The target is small ribosomal subunit protein bS20: MPSEKSERSSKRKQIRNRSIRSTTRTFIAKARSTIESGDQELASNTVKQAIKSLDKAAKRGVIHSNNAARRKSRLVKKLNSIPQ

The starting binder is an antibody Fv, its heavy chain (HC) and light chain (LC) each numbered sequentially: VH: QVQLVQSGAEVKKPGASVKVSCKASGYSILGHLLNWMRQAPGQGLEWMGWITAKYDSYTYADKFQGRVTFTLDTSISTAYMELSRLRSDDTAVYYCARRNKEDGSFDYWGQGTLVTVSS VL: DVVMTQSPLSLPVTLGQPASISCRSSQSLLSSNGKNYLHWYLQKPGQSPQLLIYLASNRASGVPDRFSGSGSGTDFTLKISRVEAEDVGVYYCMQALETPKTFGQGTKLEIK

Computed backbone of the complex, before any changes:
């Protein structure tokens, strides 16, 4: 069984990671919605926010870097498909 | 008809904050970016950023990052710009304007709000 | 940031004569969709700015046809074929291609 110190550290990390994952999901959903709206300026802003959140999640080890890279690539591709 | 009506002039001391309102009518604020500009006396126009309600999205020009906050109250169709830690060089007329979704122009402007910052 | 440069900064004009205002950007405003994201505004004395020309050459609603815009890429011109008294004010170009949105310094048109 983990020590009390180890258990408290693990719980704090788990709460932080859940917050980072939740924030990242929110930014990705917002980016997708704004791309569907067709507003290039709005969509570009929200995609940048989603990319920043994905990079943070990968840097913190919350998601694998390959996962982050794949998701960023898909978002940028969708953004570039908006008729201007 | 589209109209943007701003709150009245304000006089502030250095270090204070100011909150300017912009009430929209004649269109849905959900569908548009609302931009904020300012114009110092005798000077040109300066873009401060934008906010929209539908996607809970905003951006601030780098110059104002950390000092400006945009908010919306969609129940009364009103946007707010708050600028903190005021300095004398923040003295300006502040404008809200609607962004046209199709061409990116600012097609309707508020009447402007003079904010004077002096000791 | 995209720098917008207007000339002249002061433009005295005789009533009924033409006027021309130049606006240059530090980088191209031509988007991949073939549109130039350059807009013109007029700020009449004591008023807020009003849209005159959008996307370089399109007149906004209610703008008289004596106003015309032209240009592409980095070089843009606003022309008034015959200046009237109500045309007095400061003219601004603005680029809307990139964040931050940036304005020219303004051209003050006045009747001499």
């Amino acid at each position: 069984m983990p020590s009390e110190k180890s258990e408290r550290s693990s719980k704090r990390k788990q709460i932080r990671n859940r917050s980072i994952r939740s924030t990242t999901r929110t930014f990705i959903a917002k980016a997708r919605s704004t791309i569907e709206s067709g507003d290039q300026e709005l969509a570009s802003n929200t995609v940048k926010q989603a990319i920043k959140s994905l990079d943070k999640a990968a840097k913190r080890g919350v998601i694998h870097s390959n996962n982050a890279a794949r998701r960023k690539s898909r978002l940028v591709k969708k953004l570039n498909s908006i008729p201007q | 008809q589209v109209q943007l009506v701003q709150s009245g002039a304000e006089v502030k001391k250095p270090g204070a904050s100011v909150k300017v309102s912009c009430k929209a009518s004649g269109y849905s604020i959900l569908g548009h970016l609302l931009n904020w500009m300012r114009q110092a006396p005798g000077q040109g126009l300066e873009w401060m950023g934008w906010i929209t309600a539908k996607y809970d999205s905003y951006t601030y020009a780098d110059k104002f990052q950390g000092r400006v906050t945009f908010t919306l109250d969609t129940s009364i169709s009103t946007a707010y710009m708050e600028l903190s830690r005021l300095r004398s060089d923040d003295t300006a007329v502040y404008y809200c304007a609607r962004r046209n979704k199709e061409d990116g122009s600012f097609d309707y402007w508020g009447q402007g709000t003079l904010v004077t910052v002096s000791s | 940031d995209v720098v917008m440069t207007q000339s002249p900064l002061s433009l005295p004009v005789t009533l009924g004569q033409p006027a021309s205002i130049s606006c240059r950007s530090s980088q191209s405003l031509l988007s991949s969709n073939g549109k130039n994201y350059l807009h013109w505004y007029l700020q009449k004395p004591g008023q807020s700015p009003q849209l005159l020309i959008y996307l370089a050459s399109n007149r906004a609603s209610g703008v008289p046809d004596r106003f015309s815009g032209s240009g592409s890429g980095t070089d843009f011109t606003l022309k008034i074929s015959r200046v009237e008294a109500e045309d007095v004010g400061v003219y601004y170009c603005m680029q809307a291609l990139e964040t931050p949105k940036t304005f020219g310094q303004g051209t003050k048109l006045e009747i001499k």

Every structure and binding effect here is computed, not measured.

HC T52, in CDR-H2, only grazes target L42. What does HC T52→S do to affinity?

Result: It raises predicted affinity, and this mutant becomes the parent for further replacements. Serine also just grazes L42. Elsewhere, HC S57 gains a hydrogen bond to target N45 and HC K101 to the backbone of target S37, while HC L33 leaves L42. Dropping a methyl group may let the loop settle differently.

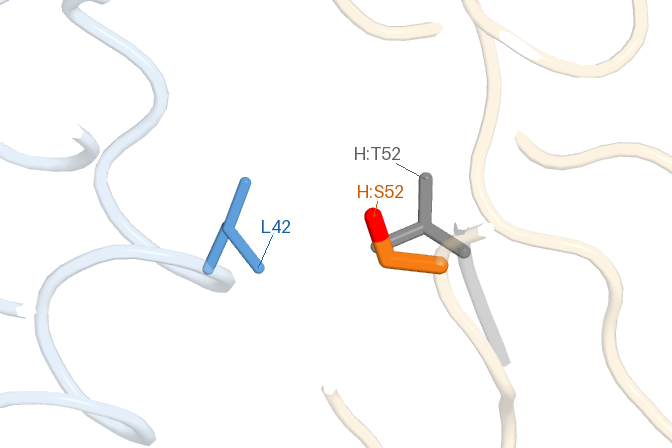
HC T52→S beside target L42, with the old side chain gray, the new one orange and the target blue. Here and below, any dashes link polar atoms that lie close in one sampled model; only those that persist from model to model count as bonds in the text.

HC S52 brushes target L42, and HC Y58 makes a backbone hydrogen bond to target N45. How would binding shift with HC S52→N and HC Y58→R together?

Result: It would likely weaken sharply, so the parent stays. No reliable binding arrangement emerges, and the loss cannot be assigned to either replacement alone.

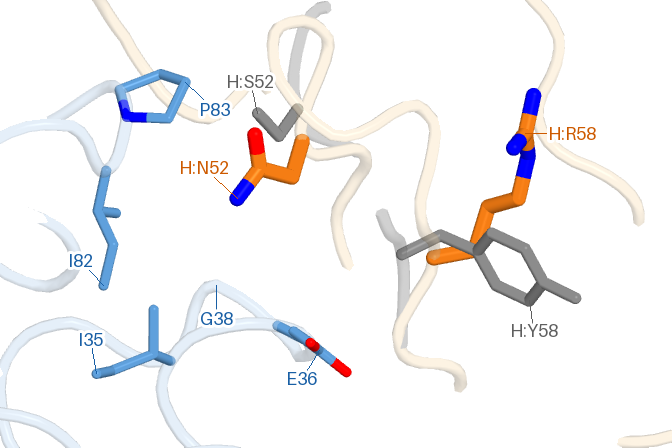
HC S52→N and Y58→R, with the parent overlaid on the mutant's pose, near target I35, E36, G38, I82 and P83.

HC Y55, in CDR-H2, lies against target S33, T34 and L42 and makes a backbone hydrogen bond to target K30. Does HC Y55→S leave affinity intact?

Result: No, predicted affinity drops steeply, and the binder cannot be placed with confidence. Serine is probably too small to cover the helical surface beneath the ring.

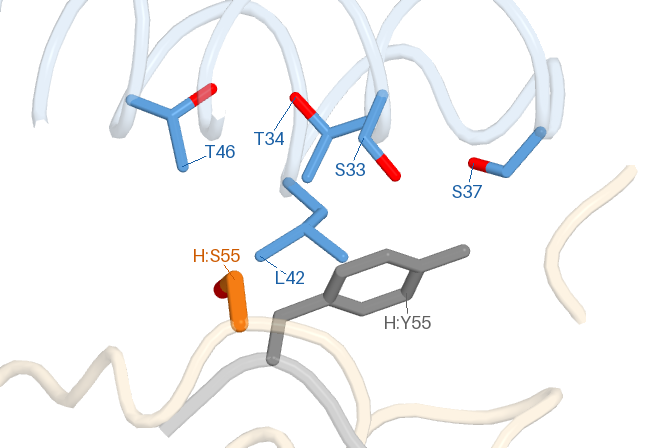
HC Y55→S with target S33, T34, S37, L42 and T46.

Return to HC S52, at the edge of target L42. What does HC S52→W do to affinity?

Result: It greatly lowers predicted affinity. There is no trustworthy pose to inspect, but an indole plausibly crowds a position where even threonine fares worse than serine.

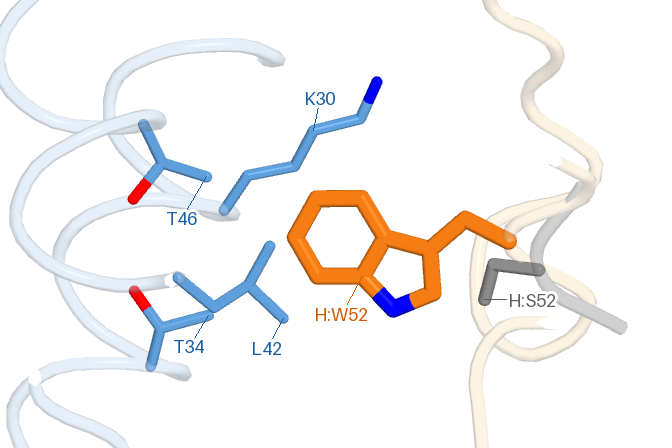
HC S52→W, with the parent overlaid on the mutant's pose, near target K30, T34, L42 and T46.

HC S57, also in CDR-H2, hydrogen-bonds to target N45. How would binding shift if the binder took on HC S57→V?

Result: It would probably strengthen greatly, and this mutant is the new parent. Valine gives up the hydrogen bond and rests against target K30. HC L33 and S52 close onto target L42, and HC D56 gains a salt bridge to K30. Meanwhile HC W50 loses L42 and its hydrogen bond to target E41, and HC Y55 loses its backbone bond to K30. A compact nonpolar side chain seems to seat the loop well enough to outweigh those losses.

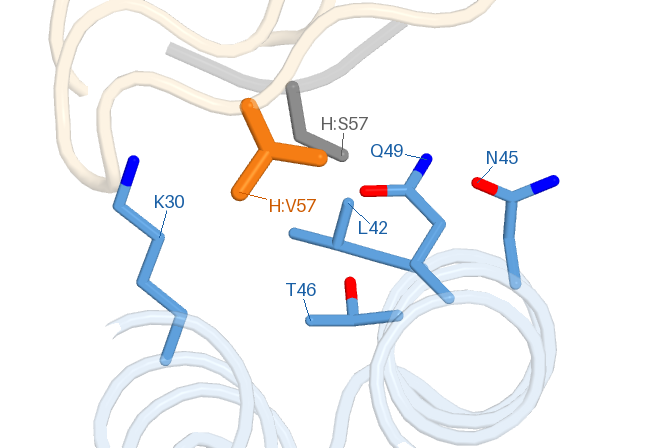
HC S57→V among target K30, L42, N45, T46 and Q49.

In this parent, the backbone hydrogen bond of HC Y58 goes to target Q49. Does affinity survive HC Y58→T?

Result: Yes, predicted affinity is about the same, and the parent is kept. Threonine makes the same bond, which belongs to the main chain and apparently needs no ring.

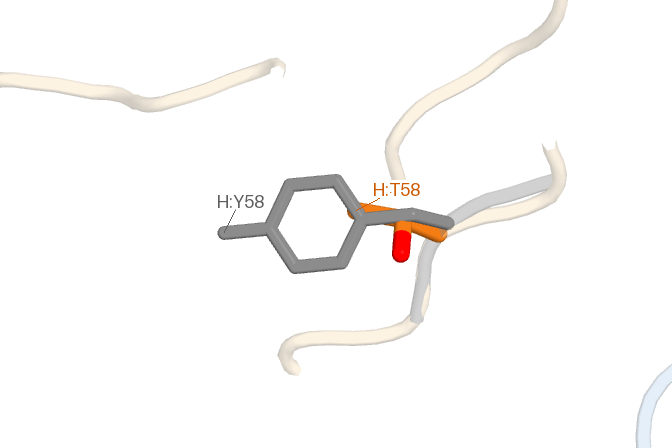
HC Y58→T, with no target residue near enough to draw.

HC D56 holds target K30 through both a salt bridge and a backbone hydrogen bond, while the HC Y58 backbone bonds to target Q49. What do HC D56→K and HC Y58→N together do to affinity?

Result: They leave predicted affinity essentially unchanged, and neither is carried forward. The backbone bonds persist, the salt bridge disappears, HC S52 leaves target L42, and LC N33 meets target Q84. Tolerance of a charge reversal suggests that this bridge adds little, as is common when water competes for the charges.

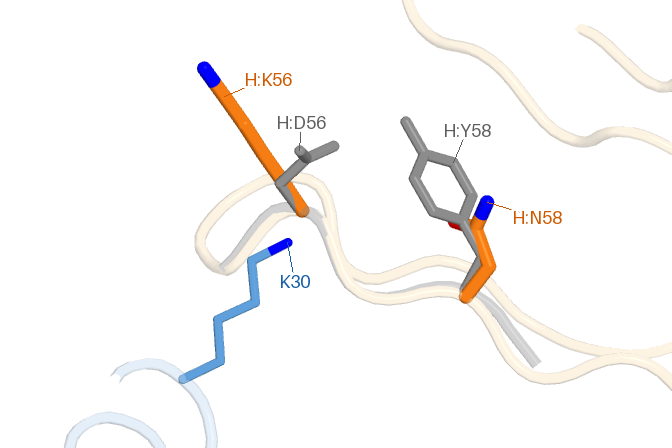
HC D56→K and Y58→N with target K30.

The ring of HC Y55 now spans target S33, T34, S37 and L42. How would binding respond to HC Y55→I?

Result: It would likely weaken a great deal. Of that patch, isoleucine reaches only T34. HC S52 also loses L42, and LC S32 its hydrogen bond to target Q84. Being hydrophobic seems insufficient here without the breadth of a flat ring.

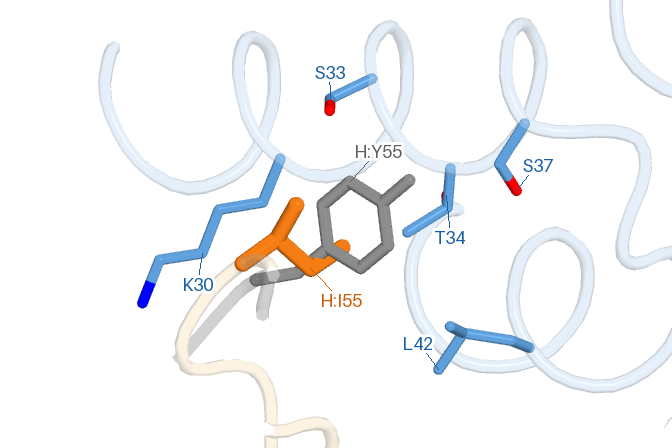
HC Y55→I with target K30, S33, T34, S37 and L42.

HC V57 leans on target K30. What happens to affinity with HC V57→Q?

Result: Predicted affinity falls sharply. Yet glutamine touches target K30, L42 and T46 and hydrogen-bonds to N45 and Q49. In exchange, HC D56 loses its hold on K30 and HC S52 leaves L42. Fitting in a longer side chain and stripping water from its amide may cost more than the new bonds repay.

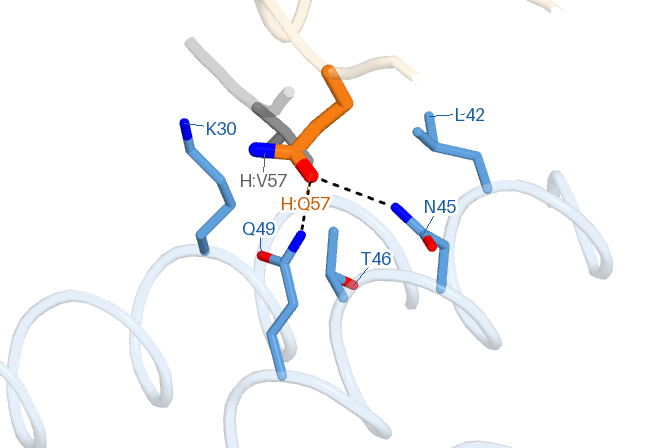
HC V57→Q among target K30, L42, N45, T46 and Q49.

While HC V57 contacts target K30, LC S32 in CDR-L1 hydrogen-bonds to target Q84. How would binding shift with HC V57→S and LC S32→L?

Result: It would probably become much weaker. The serine regains its bond to target N45, while the leucine finds no lasting partner. HC L33 and S52 come off target L42, and HC Y55 off target S37. The earlier advantage of valine over serine suggests that HC position 57 explains much of this, though the leucine's share is unknown.

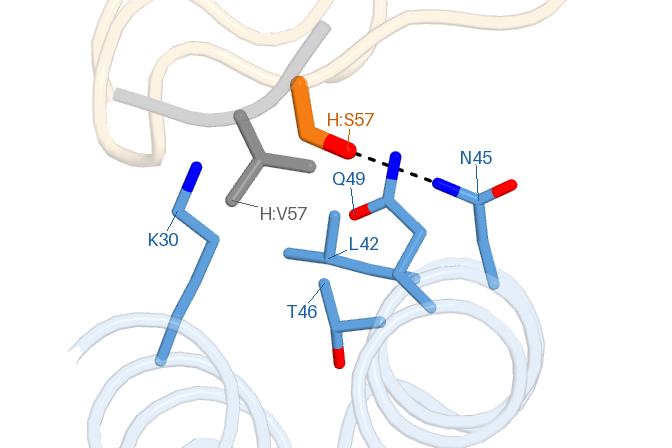
HC V57→S among target K30, L42, N45, T46 and Q49.

HC R99, in CDR-H3, forms salt bridges with target D39 and E41. Does HC R99→H leave affinity intact?

Result: No, computed affinity drops heavily, and no dependable pose is found. Histidine is shorter and mostly uncharged at neutral pH, so it probably cannot serve this acidic pair as arginine does.

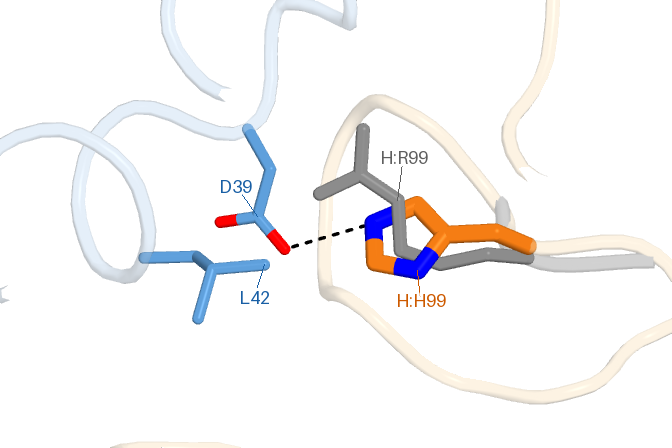
HC R99→H, with the parent overlaid on the mutant's pose, near target D39 and L42.

Consider HC Y55 again, spread over target S33, T34, S37 and L42. What does HC Y55→L do to affinity?

Result: It lowers predicted affinity, though less severely than isoleucine does. Leucine likewise keeps only T34, and the same HC S52 and LC S32 contacts go. HC W50 picks up target L42 and LC N33 target Q84, which may soften the loss of the ring.

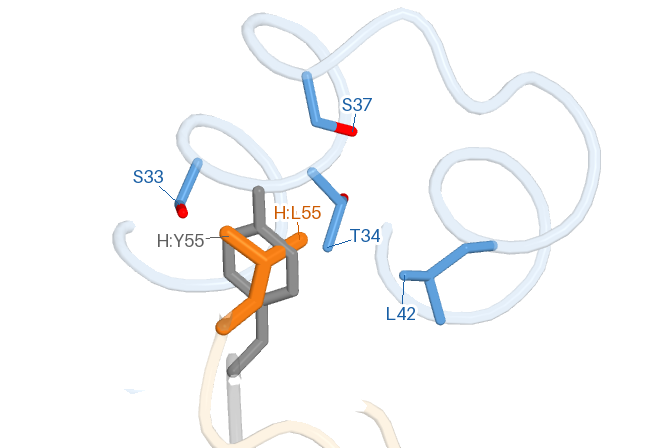
HC Y55→L with target S33, T34, S37 and L42.

HC V57 sits against target K30, a positively charged residue. How would binding shift with HC V57→E?

Result: It would likely weaken greatly. Glutamate does form a salt bridge with K30, along with the contacts glutamine makes, but HC D56 again lets go of K30 and HC S52 of target L42. Since amide and acid both fare poorly, length and polarity are likelier causes than charge alone.

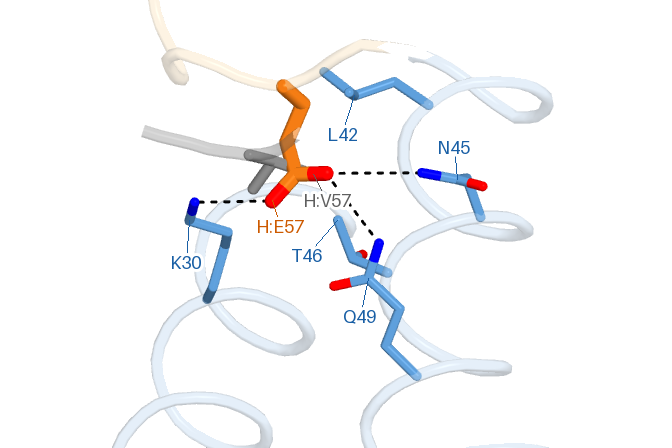
HC V57→E among target K30, L42, N45, T46 and Q49.

HC S52 nestles against target L42 in this parent. Is affinity preserved by HC S52→D?

Result: No, predicted affinity drops. The binder adopts a different pose, with aspartate touching target V76 and hydrogen-bonding to target N80. The original site probably has trouble accepting a larger, charged group beside a leucine.

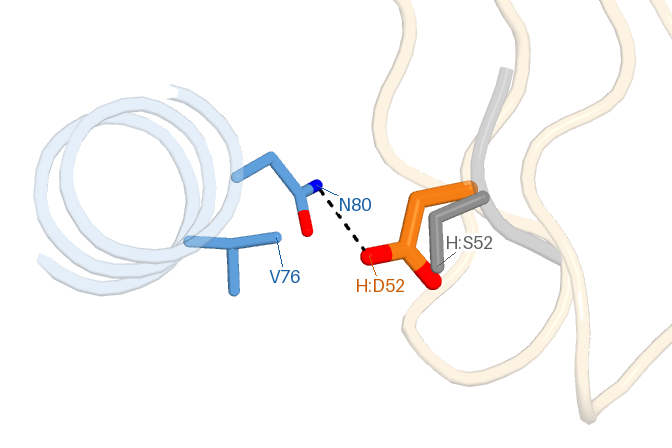
HC S52→D, with the parent overlaid on the mutant's pose, near target V76 and N80.

HC G104, in CDR-H3, has no consistent contact with the target, and LC T99, in CDR-L3, only skims target N45. What do HC G104→R and LC T99→L do to affinity?

Result: They raise predicted affinity, and the double mutant becomes the parent. Arginine hydrogen-bonds to target Q40 and lies along E41, while leucine settles against N45. HC W50 and V57 gain contact with target L42, and HC K101 bonds to the target S37 backbone. The links from HC V57, HC Y58 and LC S32 to target K30, Q49 and Q84, respectively, are lost. Both larger side chains may fill unused space, but this mutant cannot divide the credit.

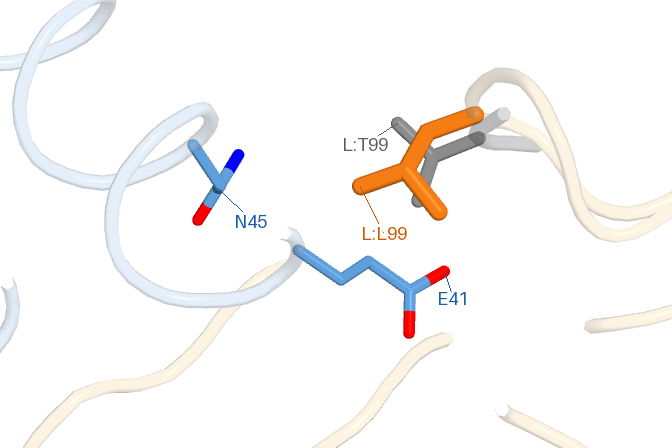
LC T99→L with target E41 and N45.

HC Y55 still covers target S33, T34, S37 and L42, and LC K101 in CDR-L3 forms a salt bridge with target E41. How would binding shift with HC Y55→F and LC K101→R?

Result: It would probably hold steady, so the parent stays. Phenylalanine covers the same patch and arginine keeps the bridge. Taken with the serine, isoleucine and leucine mutants, this suggests that HC position 55 needs the ring more than the hydroxyl.

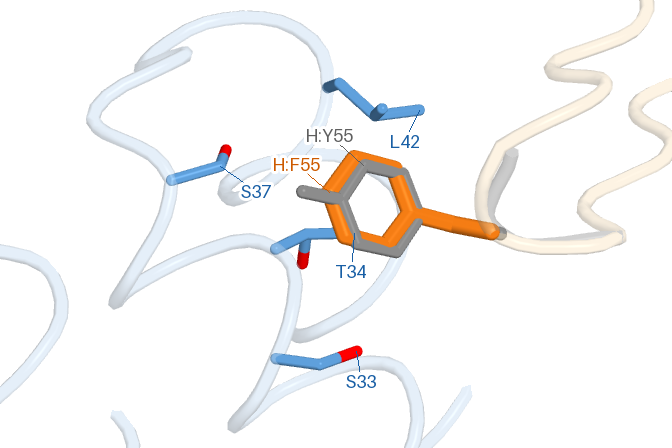
HC Y55→F with target S33, T34, S37 and L42.

HC R104 hydrogen-bonds to target Q40 and rests on target E41. Does HC R104→L leave affinity intact?

Result: No, predicted affinity falls a long way. The binder docks differently, with leucine against target P83 and Q84. A nonpolar side chain cannot bond to Q40 and probably suits the acidic surroundings poorly.

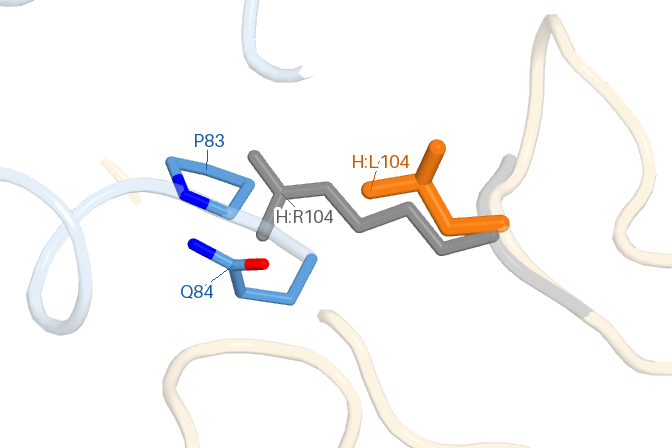
HC R104→L, with the parent overlaid on the mutant's pose, near target P83 and Q84.

Take that same arginine, beside target Q40 and E41. With LC L99 left in place, what does HC R104→G do to affinity?

Result: It lowers predicted affinity sharply. Glycine makes no stable contact and the binder shifts, with HC L33 and S52 losing target L42 and HC W50 losing E41. This isolates the arginine as important to the parent, perhaps as a brace for the whole pose. Whether LC L99 adds anything remains open.

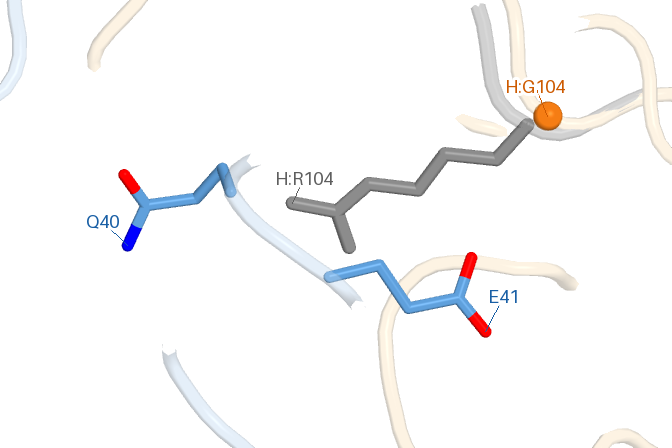
HC R104→G with target Q40 and E41.

The best design overall carries HC T52→S, HC S57→V, HC G104→R and LC T99→L, and is predicted to bind far better than the start, through a confidently modelled interface: VH: QVQLVQSGAEVKKPGASVKVSCKASGYSILGHLLNWMRQAPGQGLEWMGWISAKYDVYTYADKFQGRVTFTLDTSISTAYMELSRLRSDDTAVYYCARRNKEDRSFDYWGQGTLVTVSS VL: DVVMTQSPLSLPVTLGQPASISCRSSQSLLSSNGKNYLHWYLQKPGQSPQLLIYLASNRASGVPDRFSGSGSGTDFTLKISRVEAEDVGVYYCMQALELPKTFGQGTKLEIK

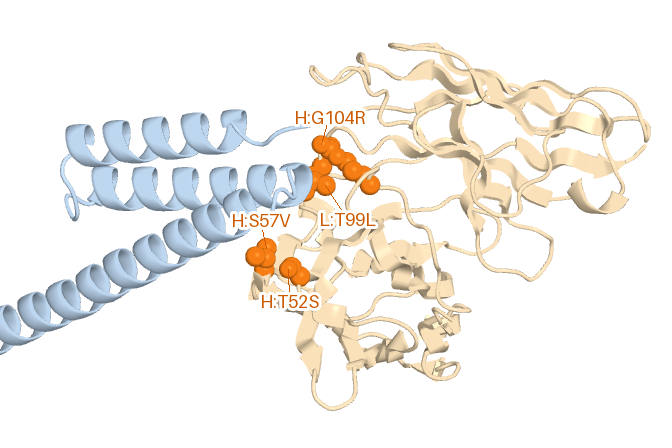
The whole final complex, with the target pale blue, the binder pale orange and side chains that differ from the start as orange spheres.

So what does this target want from a binder? On its helical surface around T34 and L42, the predictions favor a close fit from CDR-H2: a small serine at HC 52, an aromatic ring at HC 55 and a compact, nonpolar valine at HC 57, with HC L33 and W50 also against target L42. Around target D39, Q40 and E41, they favor long, positively charged side chains, namely arginine at HC 99 and 104, with either lysine or arginine at LC 101. HC 56 and 58 keep their backbone bonds with other side chains and appear more forgiving.

The predictions argue against bulk or negative charge at HC 52, small or aliphatic substitutes for the ring at HC 55, polar residues at HC 57, and giving up the arginine at HC 99 or 104. They also favor judging the interface as a whole, since a residue can add hydrogen bonds of its own while its neighbors lose their grip.